Researcher: A phenylalanine on one of the target's helices sits among several nanobody side chains. The target is a DUF1893 domain-containing protein from Haliovirga abyssi.

Target sequence: MQDTMRILKNNEIIFRSRKKWIYPLFDAEIFIEKFNLNTEEIEIEDKIIGKAAAAFIIKMNVKKIYAHLLSELAKELLEKYNIEYKYDKIVKRINCKTEELFNKEDDVEKIVKILKERVKEN

Starting nanobody: QVQLQESGGGLVQAGGSLRLSCAASGTDSNIDIMGWYRQAPGKERELVAGITTVGLTSYADSVKSRFTISRDNAKNTVYLQMNSLKPEDTAVYYCAAGDTMAEEDAYWGQGTQVTVSS

Folding the sequences together gives this model.
Amino acid sequence: MQDTMRILKNNEIIFRSRKKWIYPLFDAEIFIEKFNLNTEEIEIEDKIIGKAAAAFIIKMNVKKIYAHLLSELAKELLEKYNIEYKYDKIVKRINCKTEELFNKEDDVEKIVKILKERVKEN
Amino acid sequence: QVQLQESGGGLVQAGGSLRLSCAASGTDSNIDIMGWYRQAPGKERELVAGITTVGLTSYADSVKSRFTISRDNAKNTVYLQMNSLKPEDTAVYYCAAGDTMAEEDAYWGQGTQVTVSS
């Protein structure tokens, strides 16, 4: 299995993860903090970006993303926060529990809080 | 499994220099991130410096401009050049290696004592 998520700066991969679900973004958050990255100068490339992942990216103040698969729910949230995005394919919804859970929730802080609580339970 | 072999610690007078080395070996020796942490008595372990395979570096504010991290990717070896050492740099220095900055996922060395006398 190839990378599920990458951080790029000046088109160079500076971080990569093969973890699944939201875990690559949690690792990205730690990496950004420890390496003191300017989040306006990086891009997150991710295999699948649904609404939960989009909320997390917005909370991390990352301004540019590339999704291989993007949900319309994520797209709407990214546009609301003026995140530059591109994608290979778009669908109405990602078929997963977090997409269903946050279908009608646009509060980024609430979404991220719930995601972090779910990781701690695991 | 990865083993980390540290060397280069010791006793030095304030203003002096030391160079730490840490070599990674084992079946999973392709390590994306390597670095140094330190822990002084009674304090929490803190990141001192980190480096990626592409040469991106990070430094604690307290060591910026005095410490330099470097790595030799072919040897899976990381180095920490410590200049202008101060008594507050006294600690056990630990090499860490892994694919992320998550400490629970990292491999750790046994630690090497650095003591800076005034």

How do they meet?

Modeller: That residue is F35, numbering each chain sequentially rather than by an antibody scheme. With the target's I30, F31 and K34, it forms a largely hydrophobic helical face, beside a strand running from E12 to S17 and a loop bearing K19. Every structure here is computed, and each substitution's effect is inferred from prediction, not measured.

Researcher: The first trial is D105S, in the binder's CDR3. Is it a gain or a loss for binding?

Modeller: A loss, by prediction. D105 forms a salt bridge with the target's K19, which serine only grazes. That bridge seems to outweigh any repulsion from the target's nearby D27.

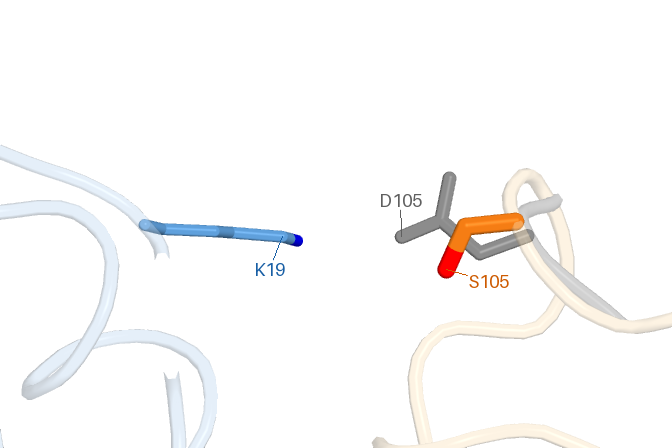
D105S beside the target's K19, with the old side chain gray, the new one orange and target residues blue. Each close-up shows one of several predicted models, with close polar atoms joined by dashes; a bond that most other predictions lack is treated as absent in the text.

Researcher: I only have budget for improvements. Does I33K/G50E/T100S qualify?

Modeller: It doesn't; predicted binding falls sharply. The binder's I33 lies against the target's F15, F31 and F35, its G50 skims F35, and its T100 meets F15 and D27. The variant has no reliable placement. Two charges beside aromatic rings could be costly, but no single substitution can be blamed.

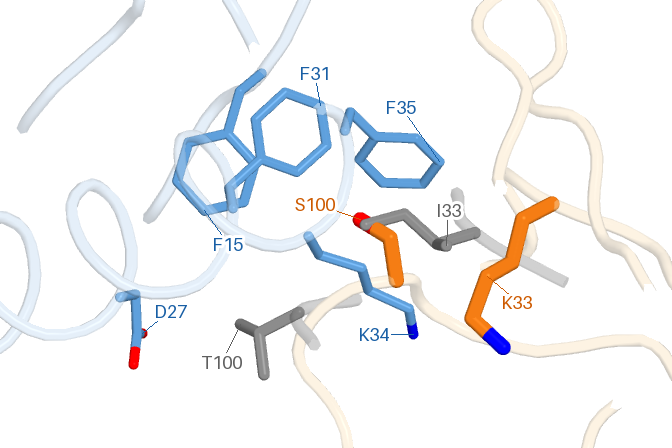
I33K and T100S with the target's F15, D27, F31, K34 and F35.

Researcher: Rate G50L/T52I/S58Y as positive, negative or null for affinity.

Modeller: Strongly negative in the prediction. In CDR2, T52 rests on the target's F31 and F35, while S58 touches F35 and hydrogen-bonds to the backbone of K34. All three replacements are larger, and no convincing complex emerges, perhaps for lack of room around F35.

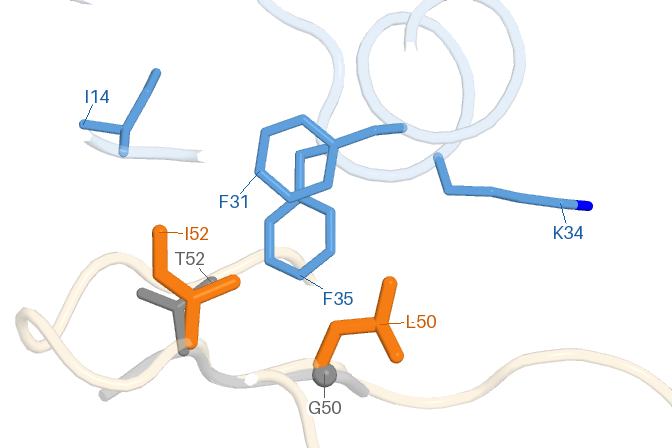
T52I and G50L, laid onto the earlier design's pose, with the target's I14, F31, K34 and F35.

Researcher: True or false: S58G would cost the binder some binding.

Modeller: True, and the predicted loss is large. Glycine has no hydroxyl to offer the backbone of the target's K34, and it hardly reaches F35. Serine probably anchors CDR2 at the end of that helix.

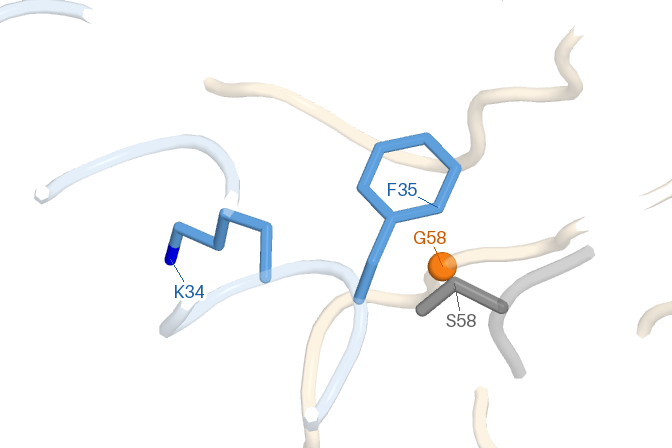
S58G with the target's K34 and F35.

Researcher: How would I33Y change the interaction?

Modeller: It is expected to weaken it greatly. This CDR1 isoleucine fits among the target's F15, F31 and F35, whereas tyrosine leaves the binding pose uncertain. Its long, rigid ring may not fit that space.

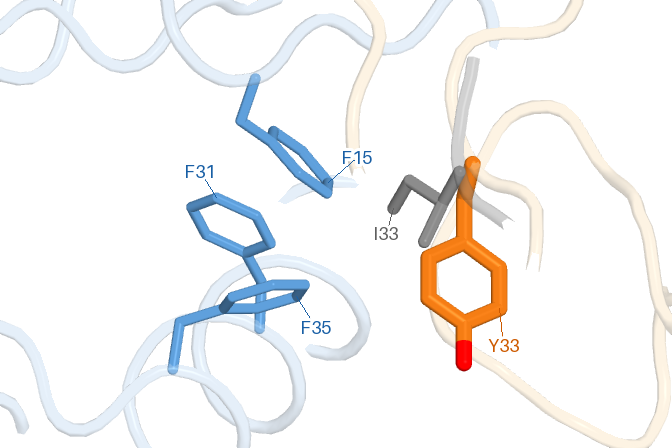
I33Y with the target's F15, F31 and F35.

Researcher: Is I51Y a gain or a loss, in your view?

Modeller: A large predicted loss. Either residue only brushes the target's F35, so the contacts don't explain it. This position usually points into a nanobody's core, where tyrosine might disturb CDR2.

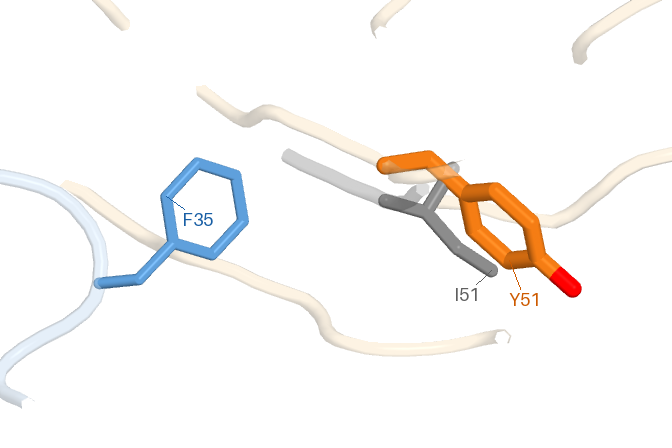
I51Y with the target's F35.

Researcher: Would D32L/S58G/M101F earn a place in my budget?

Modeller: It would; predicted binding goes up, and it replaces the starting design as the incumbent. In CDR1, D32 barely reaches the target's R16, but leucine lies along I13, I14, F15 and R16. In CDR3, F101 covers the target's I30, F31, K34 and F35 as methionine does, now with an aromatic ring. G58 again gives up its hydrogen bond.

Elsewhere, the binder's D99 gains a backbone-to-backbone hydrogen bond with the target's R16, and its L56 trades F35 for K9 and L37. The binder's I33 loses F15, and its T100 loses D27. Since S58G alone is unfavorable, the gain presumably comes from D32L, M101F or both.

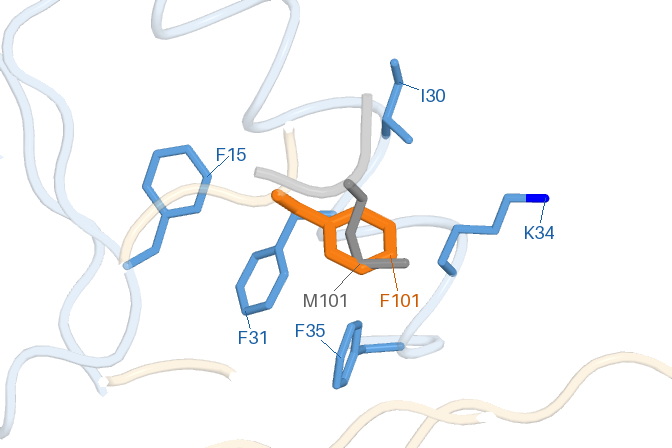
M101F with the target's F15, I30, F31, K34 and F35.

Researcher: Is G50I/V54T/E104M positive, negative or null?

Modeller: Very negative for predicted affinity. The binder's G50 skims the target's F35, its V54 lies against E12 and I14, and its E104 forms a salt bridge with K19, near D27. The variant has no dependable pose. Added bulk, a more polar strand contact and the missing charge could each contribute.

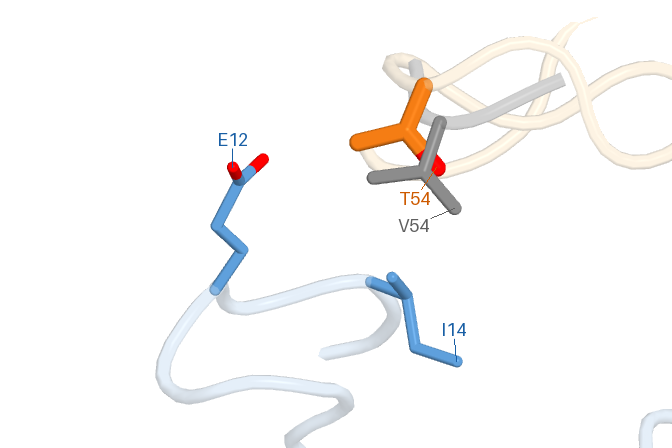
V54T, laid onto the earlier design's pose, with the target's E12 and I14.

Researcher: True or false: A102Y costs binding.

Modeller: True; much is lost in the prediction. This CDR3 alanine scarcely touches the target's K19 and D27, and tyrosine presses against both. Hydrogen bonds also appear from the binder's N30 to the target's R16, and between the backbones of its Y59 and the target's K34. But the binder's L32 loses I14, L56 loses K9 and F101 loses K34. The ring seems to make its contacts by shifting the existing fit.

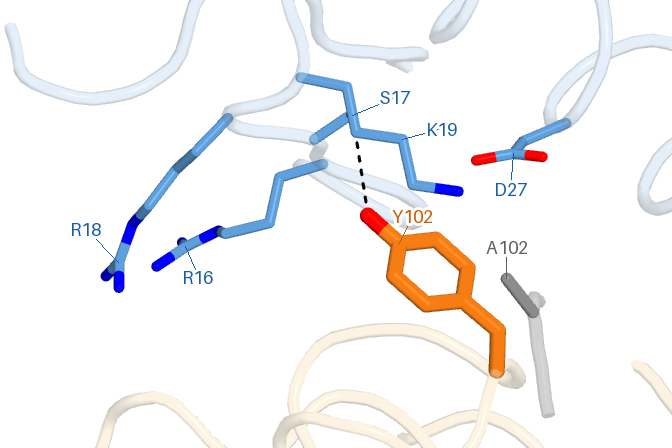
A102Y with the target's R16, S17, R18, K19 and D27.

Researcher: What would L56K do to the interaction?

Modeller: Weaken it markedly, as modelled. This CDR2 leucine touches the target's K9 and L37, while lysine keeps only L37. A positive charge near K9 is plausibly unwelcome.

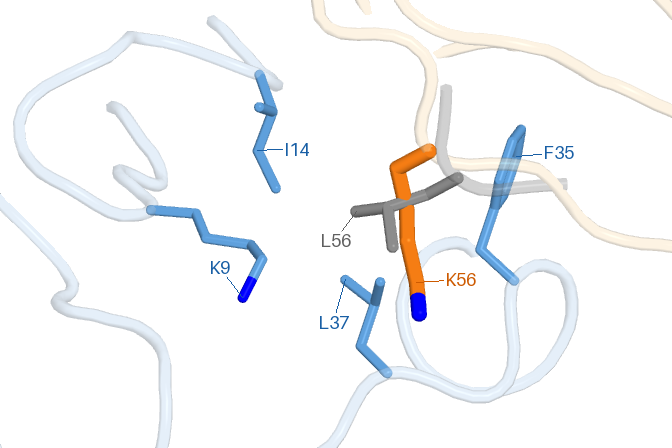
L56K with the target's K9, I14, F35 and L37.

Researcher: Would you call G58S a gain or a loss?

Modeller: A predicted gain, giving a new incumbent that carries D32L/M101F. Serine restores the hydrogen bond to the backbone of the target's K34 and the contact with F35, although the binder's framework residue L47 slips off K34. Serine now beats glycine here in two backgrounds.

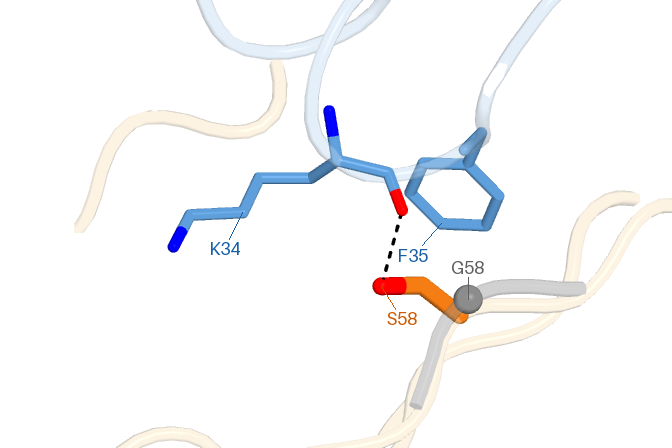
G58S with the target's K34 and F35.

Researcher: Does A102W qualify as an improvement?

Modeller: It doesn't; computed binding drops steeply. Where alanine just brushes the target's K19 and D27, tryptophan reaches D27, I30 and F31. Meanwhile the binder's F101 loses I30, F31 and K34. As with tyrosine, a big ring here appears to displace more useful contacts.

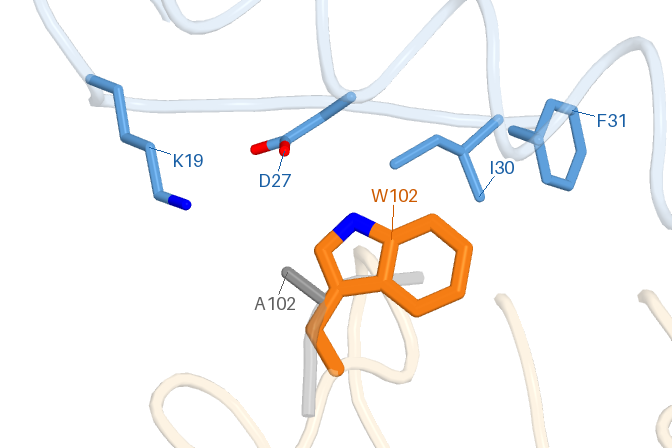
A102W with the target's K19, D27, I30 and F31.

Researcher: How do you rate L32Y for affinity?

Modeller: The prediction is heavily negative. Leucine spans the target's strand from I13 to R16, and with tyrosine the binder has no clear position. The site may take a branched aliphatic group more readily than a long ring with a polar tip.

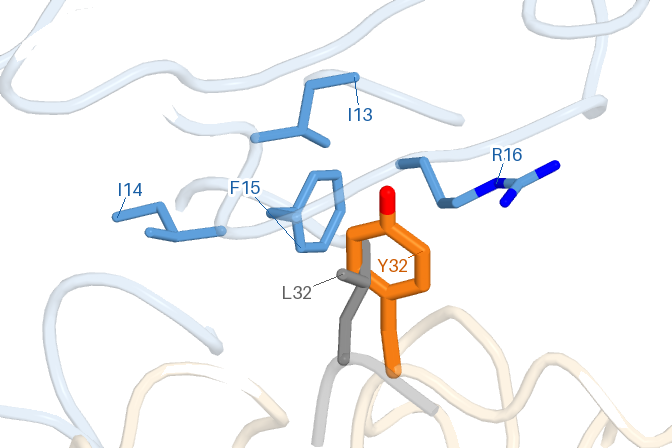
L32Y with the target's I13, I14, F15 and R16.

Researcher: True or false: L56E gives up some binding.

Modeller: True, binding is predicted to fall. Glutamate keeps the contact with the target's L37 and turns leucine's contact with K9 into a salt bridge, yet that isn't enough. With both charges unfavorable, this position seems to prefer a hydrophobic side chain, perhaps because a charge must shed water to sit beside L37.

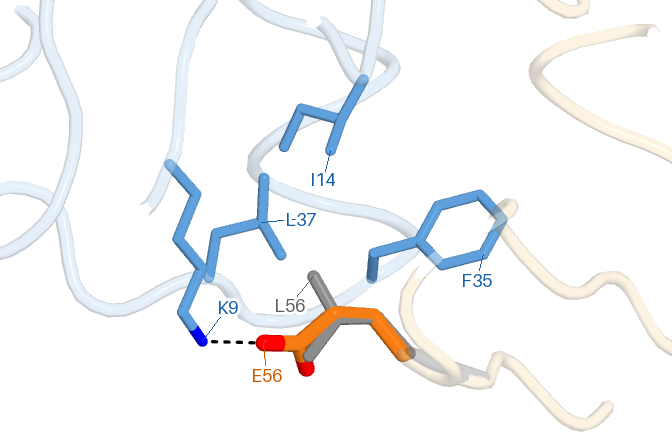
L56E with the target's K9, I14, F35 and L37.

Researcher: How would T100N affect the interaction?

Modeller: It is predicted to strengthen it, and the variant becomes the incumbent. In CDR3, threonine by now rests only on the target's S17, while asparagine reaches both S17 and F15. The binder's L56 loses K9, but the wider contact with the strand may more than compensate.

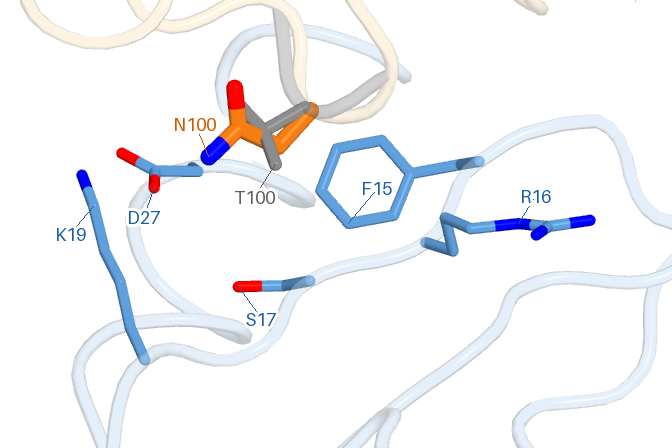
T100N with the target's F15, R16, S17, K19 and D27.

Researcher: Is I33V a gain or a loss?

Modeller: A large loss in the prediction. Valine, one carbon smaller, still touches the target's F31 and F35. However, the binder's F101 loses I30 and F31, and its N100 exchanges S17 for a hydrogen bond to the backbone of R16. Isoleucine may fill the space just enough to keep CDR3 seated, with valine too small and tyrosine too large.

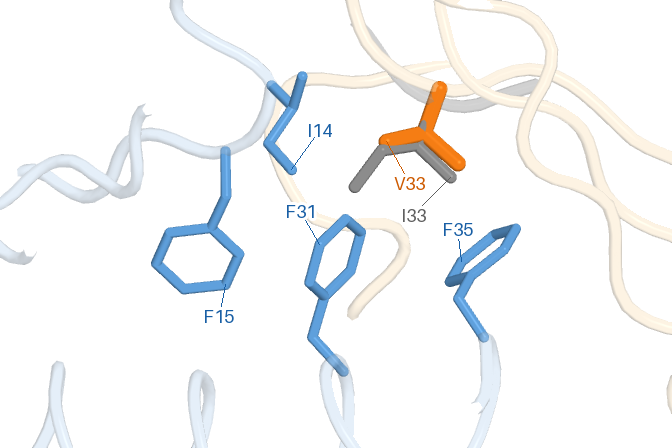
I33V with the target's I14, F15, F31 and F35.

Researcher: Which design comes out best overall?

Modeller: The one carrying D32L/T100N/M101F. Its predicted binding is far better than the starting design's, and its interface is modelled with confidence.

Final nanobody: QVQLQESGGGLVQAGGSLRLSCAASGTDSNILIMGWYRQAPGKERELVAGITTVGLTSYADSVKSRFTISRDNAKNTVYLQMNSLKPEDTAVYYCAAGDNFAEEDAYWGQGTQVTVSS

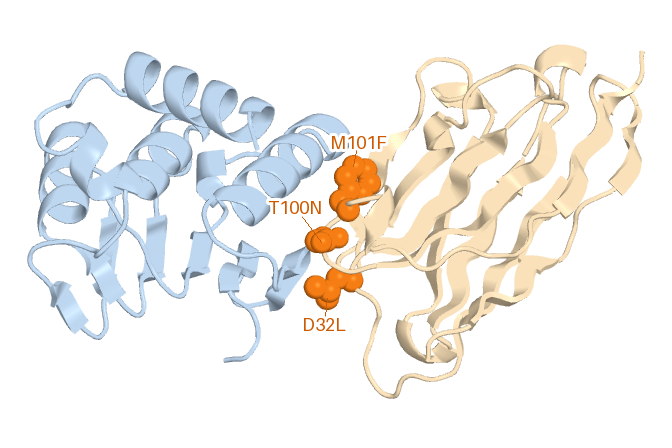
The whole final complex, with the target pale blue, the binder pale orange and side chains that differ from the start as orange spheres.

Researcher: What does this target want from a binder?

Modeller: The predictions favor a close hydrophobic fit over the target's F31 and F35, supplied by the binder's I33, T52 and F101, with S58 hydrogen-bonding to the backbone of the target's K34. Along the strand, the favored design places the binder's aliphatic L32 and V54, its small polar N100 and the backbone of D99, though the separate merits of L32 and F101 remain unresolved. At the edges, the binder's L56 meets the target's L37, and its acidic E104 and D105 pair with K19.

The predictions disfavor tyrosine at binder positions 32, 33 and 51, valine at 33, either charge at 56, large rings at 102, and removing the hydroxyl at 58 or the acid at 105. Every variant that enlarges G50 also fares badly, though always alongside other substitutions. A new contact, even a salt bridge, is no guarantee of better predicted binding, especially when it pulls established contacts apart.